Antibody Fv variants against a DUF2171 domain-containing protein

A lone histidine stood out in the binding site on the target, a DUF2171 domain-containing protein. It sat on a strand near an isoleucine, in a surface otherwise rich in acidic side chains. Nothing was assayed: all structures and all effects on binding were model predictions.

Target sequence: MVDASQIREHATVVGSDGGHVGTVDHVGKGEIKLTKSDADAGGLHHYIPLDLVIAVEGDQVHLDRSAEEVKKEWSTSGAA

Starting Fv: VH: QVQLVQSGAEVKKPGSSVKVSCKASGYTFTGYIIHWVRQAPGQGLEWMGIIAPATGIAYYNQRFKGRVTITADESTSTAYMELSSLRSEDTAVYYCARELKMGRAAAYWGQGTLVTVSS VL: DIVMTQTPLSLSVTPGQPASISCRSSQSLVSSYGYMNLHWYLQKPGQSPQLLIYKVSNRFSGVPDRFSGSGSGTDFTLKISRVEAEDVGVYYCMQAFQLPFTFGQGTKLEIK

The two are predicted to dock like this:
């Protein structure tokens, strides 16, 4: 299981296809919060479940599905 | 038609290594994660790990404790699983499987590769 | 690791009768997106596993509608409304919620 402490602020989040998803703001409540300033963010924070992560390599967080598939389901409201 | 064709059966001695190939066709190889699963004779399925071929990033079940290496070659659309320091309990059929676009479900399975480890 | 426990481990069914297989996980499989990566596979004698049901209740392509899945949280069920001879084999549930992914022990279905 990927340890949340391995995920650094400003790390790049990429899909299984290598596609760009976003940039880490912080990790909490079992989710990765992505920055609103990222080019793909549309000015909003997005949240993805930590359980999508398959690996952390340097400053990259790798997810288990393509970037396009992540963006179809990512949230702007986070976990309650 | 998605097809995963695996390399042939192997007989190995304890302490050696085996590398099983899984050649994919009928889809964009880098678009989908490949799972590796094994099954000892008369036993259930055991998940070994995954690879994302686009990035080469893999995750391994820790029960294999560094004996497994999973790789992918984009130019040949082929995934590989290598198991080192073989023991008799590694005798099994080894499967590769491509997952669905979403849902982490291994949907398209290779035919399996029997690896027999004996003195 | 999430432990997946199947019951029964063996099942003998008269053709045309229903069958039900239970799968229980050691922790909830509910994702932050609200769905569950709980899948069902059939391995017919001498064959590779084949996907039957993904995400609890979705039939994979080509799977007859006599197969259905249900459940939530930690308790999941595969049902076969009318068992046919071709349904013989070992059924496995699998969680793909948390790495490492894990299978149940399997349920062998036989014809009486």
């Amino acid at each position: 299981m990927v340890d949340a402490s391995q995920i650094r602020e400003h790390a790049t989040v990429v899909g299984s296809d290598g596609g760009h998803v976003g940039t880490v703001d912080h990790v909490g409540k079992g989710e990765i919060k992505l920055t609103k300033s990222d080019a793909d963010a549309g000015g909003l924070h997005h949240y993805i479940p930590l359980d999508l992560v398959i690996a952390v390599e340097g400053d990259q967080v790798h997810l288990d599905r393509s970037a396009e598939e992540v963006k179809k389901e990512w949230s702007t409201s986070g976990a309650a | 038609q998605v097809q995963l064709v695996q390399s042939g059966a192997e007989v190995k001695k304890p302490g050696s290594s085996v590398k099983v190939s899984c050649k994919a066709s009928g889809y964009t190889f880098t678009g989908y994660i490949i799972h590796w699963v094994r099954q000892a004779p008369g036993q259930g399925l055991e998940w070994m790990g995954i690879i994302a071929p686009a990035t080469g990033i893999a995750y391994y079940n820790q029960r294999f404790k560094g004996r497994v290496t999973i790789t992918a070659d984009e130019s040949t659309s082929t995934a590989y699983m290598e198991l080192s320091s073989l023991r008799s309990e590694d005798t099994a059929v080894y499967y590769c499987a491509r997952e669905l676009k979403m849902g982490r479900a291994a949907a398209y399975w290779g035919q399996g590769t029997l690896v027999t480890v004996s003195s | 690791d999430i432990v997946m426990t199947q019951t029964p481990l063996s099942l003998s069914v008269t053709p045309g009768q229903p069958a039900s297989i239970s799968c229980r996980s050691s922790q909830s499989l509910v994702s932050s997106y609200g769905y569950m990566n709980l899948h069902w596979y059939l391995q017919k004698p001498g064959q590779s596993p084949q996907l039957l049901i993904y995400k609890v209740s979705n039939r994979f392509s080509g799977v007859p509608d006599r197969f259905s899945g249900s459940g939530s949280g930690t308790d999941f069920t595969l049902k076969i409304s009318r068992v046919e001879a071709e349904d013989v084999g070992v059924y496995y549930c699998m969680q793909a919620f948390q790495l490492p992914f894990t299978f149940g022990q399997g349920t062998k279905l036989e014809i009486k």

Numbering ran sequentially along each chain, without an antibody numbering scheme. Each design was compared with its parent, the best design up to that point.

Design 1. Heavy-chain I57H + K101Y was predicted to bind worse than the parent. In CDR-H2, I57 had rested on target strand residues I54, E57 and H62, while K101 in CDR-H3 had lain against E69 on a target helix. The variant could not be placed reliably, and the effects of the two substitutions could not be separated.

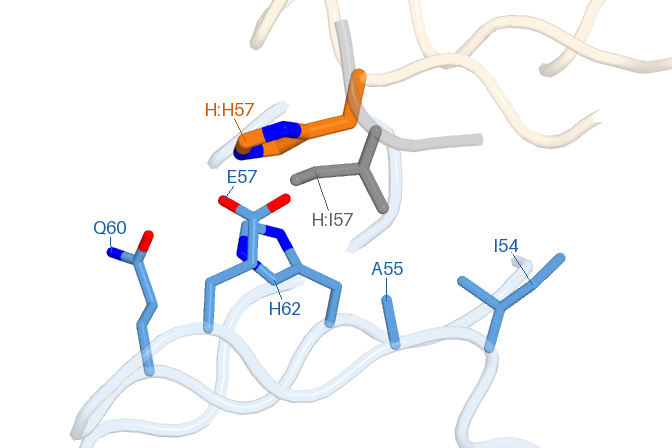
Heavy-chain I57H, with the old side chain gray, the new one orange, and target I54, A55, E57, Q60 and H62 blue. These views use one predicted model apiece and draw its polar contacts as dashes; a bond that most other predictions lack is treated as absent in the text.

Design 2. For predicted binding, heavy-chain K101Y alone was harmful. The tyrosine variant had no dependable pose, but removing a flexible, positive side chain from beside target E69 plausibly cost a favorable electrostatic pairing.

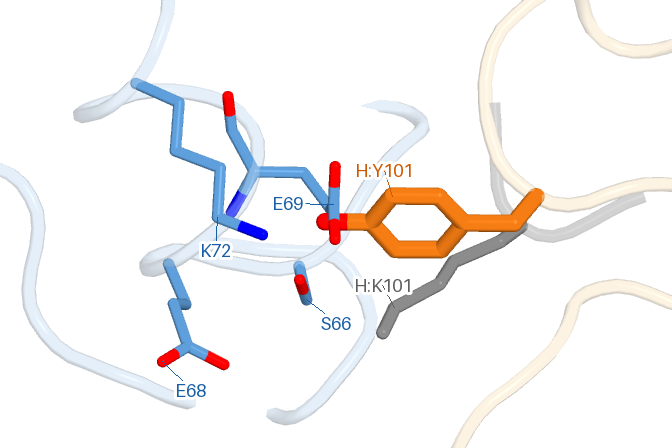
Heavy-chain K101Y laid onto the parent's pose, with target S66, E68, E69 and K72.

Design 3. Heavy-chain I57F seemed to diminish computed affinity. Phenylalanine kept the nonpolar character of the isoleucine that had faced target I54, E57 and H62, but was larger and flatter. The binding geometry was uncertain, so the contacts did not explain why it fared worse in this parent.

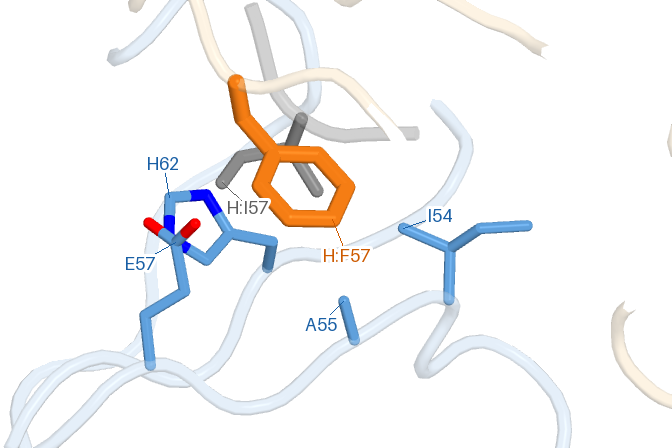
Heavy-chain I57F with target I54, A55, E57 and H62.

Design 4. For the heavy-chain K101H variant, modelled affinity declined. No trustworthy pose emerged to show what replaced the lysine's contact with target E69. Histidine is mostly uncharged at neutral pH, so both this result and the tyrosine result suggested a preference for lysine's charge or flexibility.

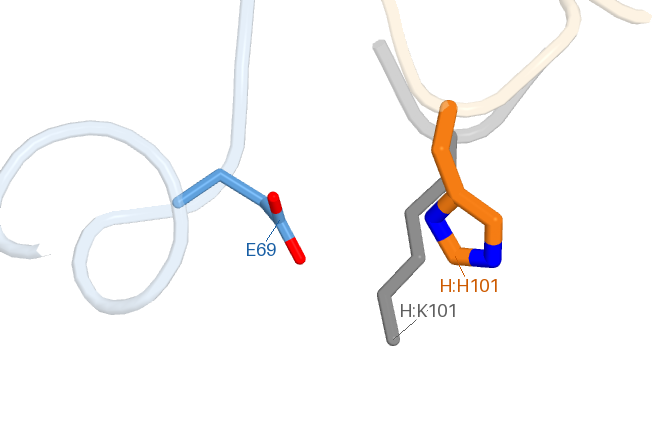
Heavy-chain K101H overlaid on the parent's pose, with target E69.

Design 5. Heavy-chain M102H was assessed next, and its predicted binding was weaker than the parent's. This CDR-H3 methionine had leaned on target helix residues E69 and E73. A pliable chain may have followed that surface better than a rigid ring, though the variant's placement was too doubtful to confirm it.

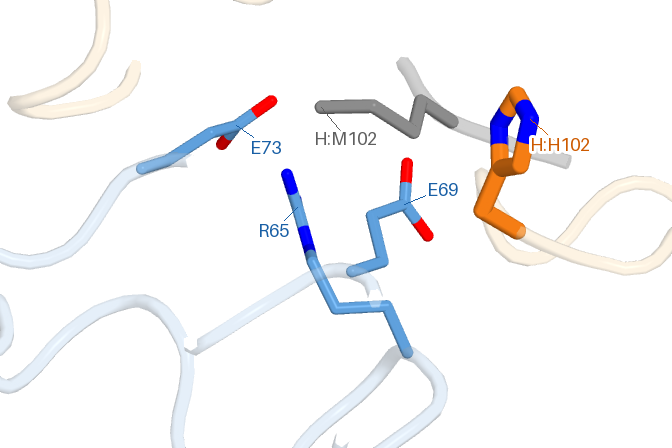
Heavy-chain M102H with target R65, E69 and E73.

Design 6. With light-chain S32Y in place, the Fv was expected to bind better. The CDR-L1 serine had only grazed target E31 and P49. Tyrosine packed against both and hydrogen-bonded to E31, while its backbone bonded to target D51. Its longer reach and hydroxyl probably outweighed the loss of contact between heavy-chain M102 and target E73. S32Y was carried forward.

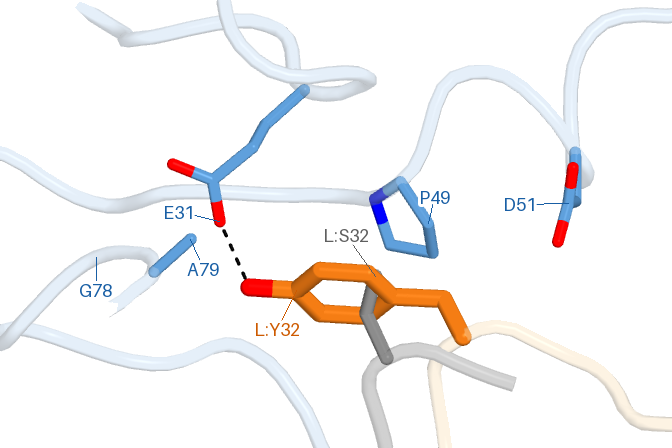
Light-chain S32Y with target E31, P49, D51, G78 and A79.

Design 7. The light-chain Y32N variant came out far worse in predicted binding. It gave no reliable pose to compare with the tyrosine's contacts at target E31, P49 and D51. Asparagine can form hydrogen bonds but, like the earlier serine, presumably lacked the ring's reach and packing surface.

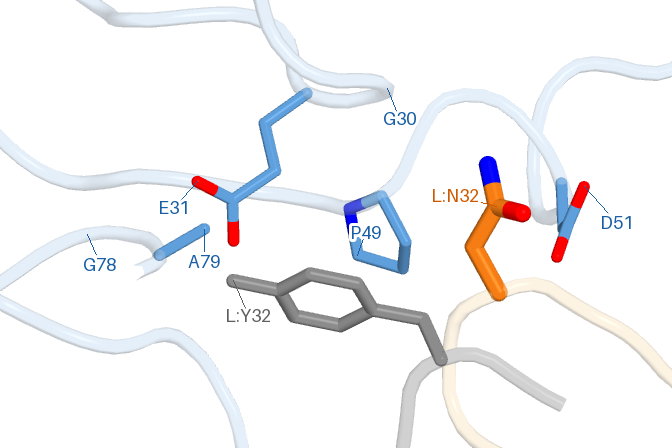
Light-chain Y32N with target G30, E31, P49 and D51.

Design 8. For modelled binding, light-chain S31T was detrimental. This CDR-L1 serine had only brushed target D51, and the variant's orientation was unresolved. Threonine's extra methyl group might have crowded the loop, but so faint a contact offered no firm explanation.

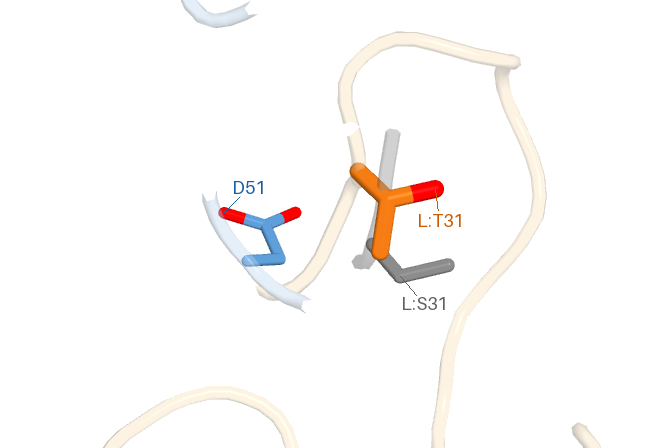
Light-chain S31T with target D51.

Design 9. Light-chain Y35D appeared to reduce predicted affinity sharply. The CDR-L1 tyrosine had hydrogen-bonded to target R65. Aspartate could in principle pair with arginine, but no credible pose was found. It may have been too short to reach, while adding negative charge near an already acidic surface.

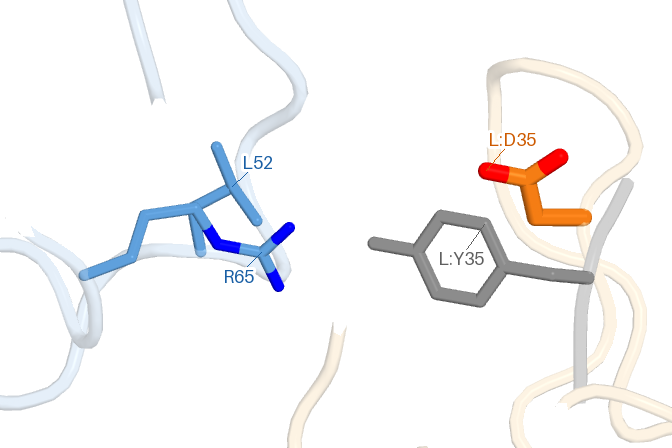
Light-chain Y35D with target L52 and R65.

Design 10. For heavy-chain I57Q + E99D, computed affinity fell steeply. In the parent, I57 had covered target E57 and H62, and E99 in CDR-H3 had scarcely reached target D64. One substitution made a nonpolar contact residue polar, and the other shortened an acid without removing its charge. The pose was uncertain, and neither could be blamed individually.

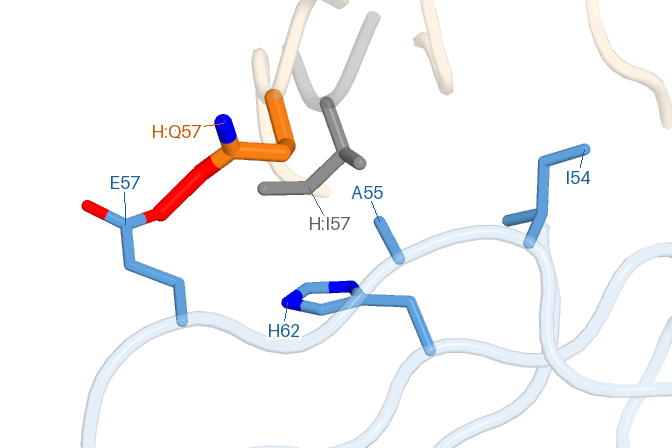
Heavy-chain I57Q with target I54, A55, E57 and H62.

Design 11. Heavy-chain A52F gave predicted binding far stronger than the parent's. The CDR-H2 alanine had touched only target S16, whereas phenylalanine also reached I54 and H62, probably filling space between the target's loop and strands. The pose shifted: heavy-chain T55 traded packing for a hydrogen bond to target H62, and heavy-chain Y59 settled onto target A55 and E57. Heavy-chain I33 and I57 drew away from target D64 and E57, respectively. A52F joined light-chain S32Y in the parent.

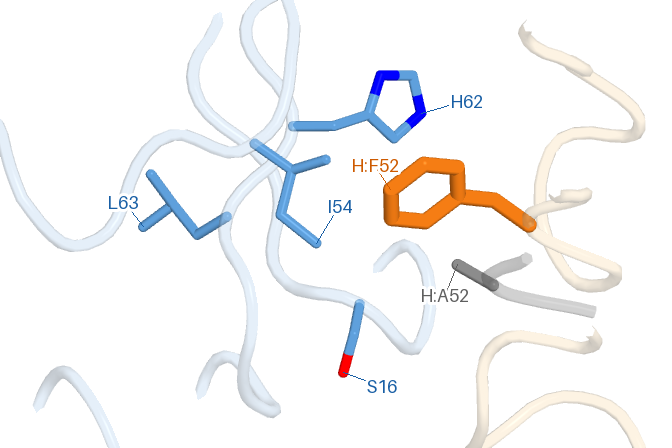
Heavy-chain A52F with target S16, I54, H62 and L63.

Design 12. With heavy-chain Y59N in place, the Fv was predicted to bind much worse. The CDR-H2 tyrosine had stretched along target A55, V56 and E57 and hydrogen-bonded to H62, whereas asparagine bonded only to the backbone of target I54. Heavy-chain T55 lost its hydrogen bond to target H62, and heavy-chain R104 lost its hold on target V53 and I54. New packing by heavy-chain I50, T55 and I57 apparently did not compensate.

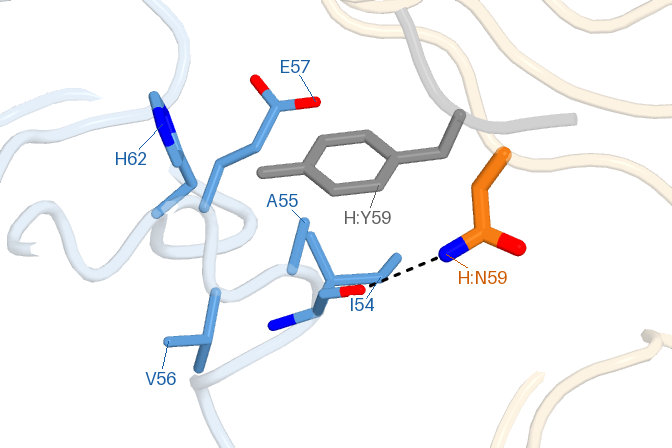
Heavy-chain Y59N with target I54, A55, V56, E57 and H62.

Design 13. The heavy-chain F52Y + Y59V variant was computed to bind worse. Y52 kept contact with target S16 and H62 and bonded to the L63 backbone, but left I54. V59 only skimmed target A55, giving up the tyrosine's broad coverage. The hydrogen bond from heavy-chain T55 to target H62 disappeared, as did contact between light-chain Q98 and target M1. Lost packing at either substituted position could have been responsible.

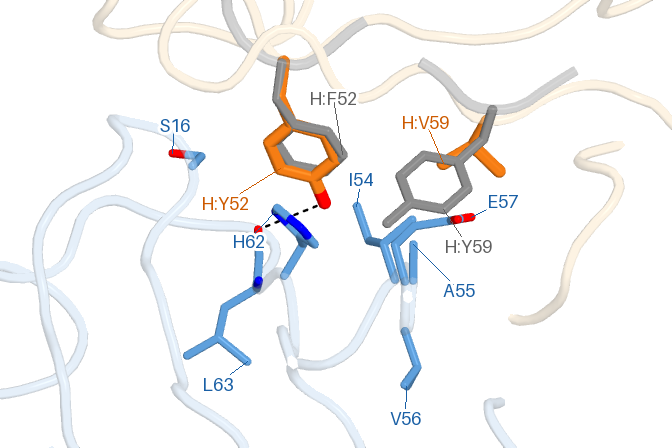
Heavy-chain F52Y + Y59V with target S16, I54, A55, V56, E57, H62 and L63.

Design 14. For predicted binding, heavy-chain I57F + E99Q was beneficial. I57 had contacted only target H62 in this parent, and F57 added A55 and E57. E99 had hardly touched target S16 and D64, whereas Q99 hydrogen-bonded to the D64 backbone and presumably eased charge repulsion. Heavy-chain T55 lost its bond to target H62, and heavy-chain Y59 lifted off target A55 and E57. Since I57F alone had been unfavorable in design 3, the gain may have come from E99Q, from the ring suiting the shifted pose, or from both. Both substitutions were kept.

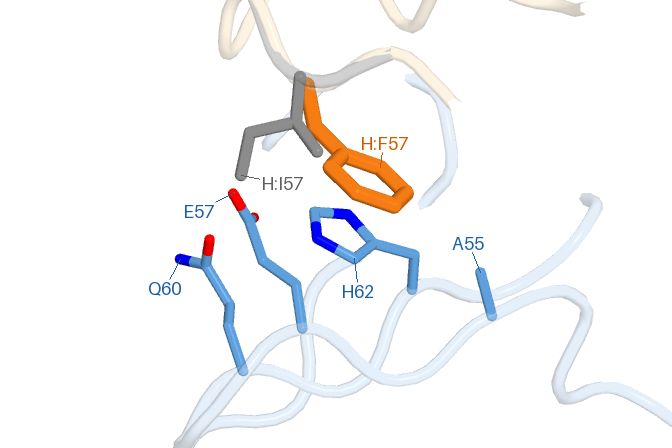
Heavy-chain I57F with target A55, E57, Q60 and H62.

Design 15. Heavy-chain M102K + light-chain Q98T seemed to leave modelled affinity about the same. K102 stayed against target E69 and exchanged methionine's contact with target R65 for a salt bridge to E73. In CDR-L3, T98 kept glutamine's hydrogen bond to the backbone of target M1 but lost the packing. The heavy-chain G31 backbone gained a bond to target S16, while heavy-chain K101 neared the like-charged target K72. Gains and losses may have cancelled, and the parent was retained.

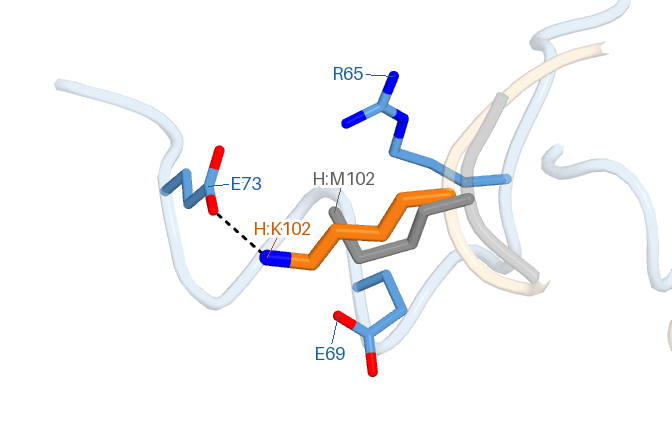
Heavy-chain M102K with target R65, E69 and E73.

Design 16. For heavy-chain R104Q + light-chain S31N, predicted affinity dropped greatly. R104 in CDR-H3 had bonded to the backbones of target D51 and V53, lain against I54 and D64, and formed a salt bridge with D64. Light-chain S31 had packed against target D51 and hydrogen-bonded to it. The variant could not be positioned with confidence. Losing arginine's charge and hydrogen-bond donors was a plausible cost, but it was not isolated from the effect of S31N.

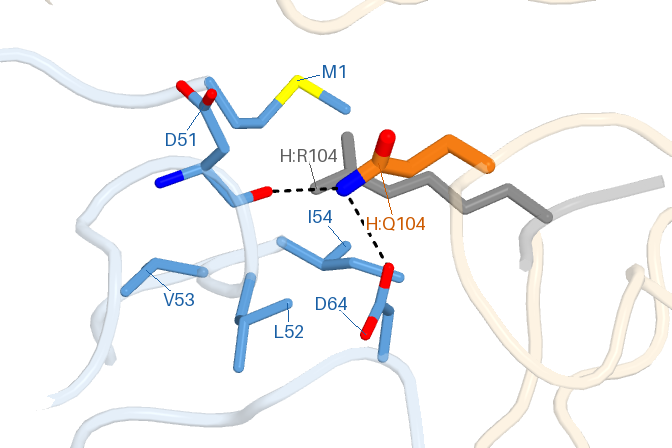
Heavy-chain R104Q with target M1, D51, L52, V53, I54 and D64.

The best overall was design 14, carrying heavy-chain A52F + I57F + E99Q and light-chain S32Y. It was predicted to bind far better than the starting Fv, and its interface was modelled with confidence.

Final Fv: VH: QVQLVQSGAEVKKPGSSVKVSCKASGYTFTGYIIHWVRQAPGQGLEWMGIIFPATGFAYYNQRFKGRVTITADESTSTAYMELSSLRSEDTAVYYCARQLKMGRAAAYWGQGTLVTVSS VL: DIVMTQTPLSLSVTPGQPASISCRSSQSLVSYYGYMNLHWYLQKPGQSPQLLIYKVSNRFSGVPDRFSGSGSGTDFTLKISRVEAEDVGVYYCMQAFQLPFTFGQGTKLEIK

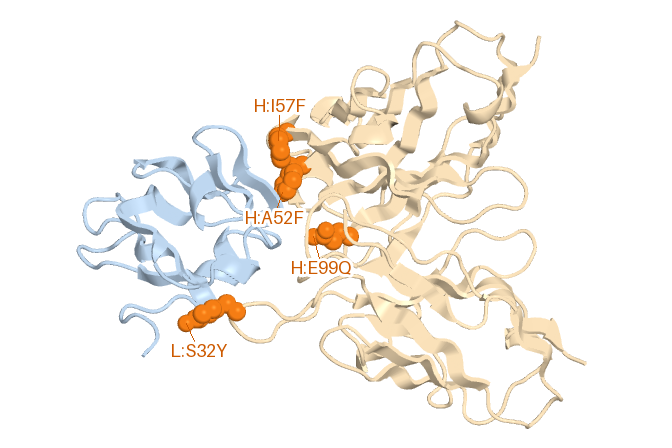
The whole final complex, with the target pale blue, the binder pale orange, and side chains that differ from the start as orange spheres.

The predictions favored aromatic coverage of the target's strands around I54, A55 and H62. Phenylalanine at heavy-chain 52 had the clearest support, while phenylalanine at heavy-chain 57 was favored only in the later parent and together with a neutral glutamine at heavy-chain 99. Tyrosine was preferred at heavy-chain 59 where tested, although its packing had receded in the final complex. Along the target's acidic residues, the favored interface kept heavy-chain R104 at target D64, with a positive K101 and a flexible M102 from the same loop at target E69.

On the light chain, the predictions favored a small serine at 31 and tyrosines at 32 and 35. These gathered with light-chain Y33 around target D51, with light-chain Y32 finally resting on target K29 and G30, while CDR-L3 covered target M1, I54 and A55. The predictions disfavored the rings tried at heavy-chain 101 and 102, threonine at light-chain 31 and, most strongly among single substitutions, short polar or acidic replacements for interface tyrosines.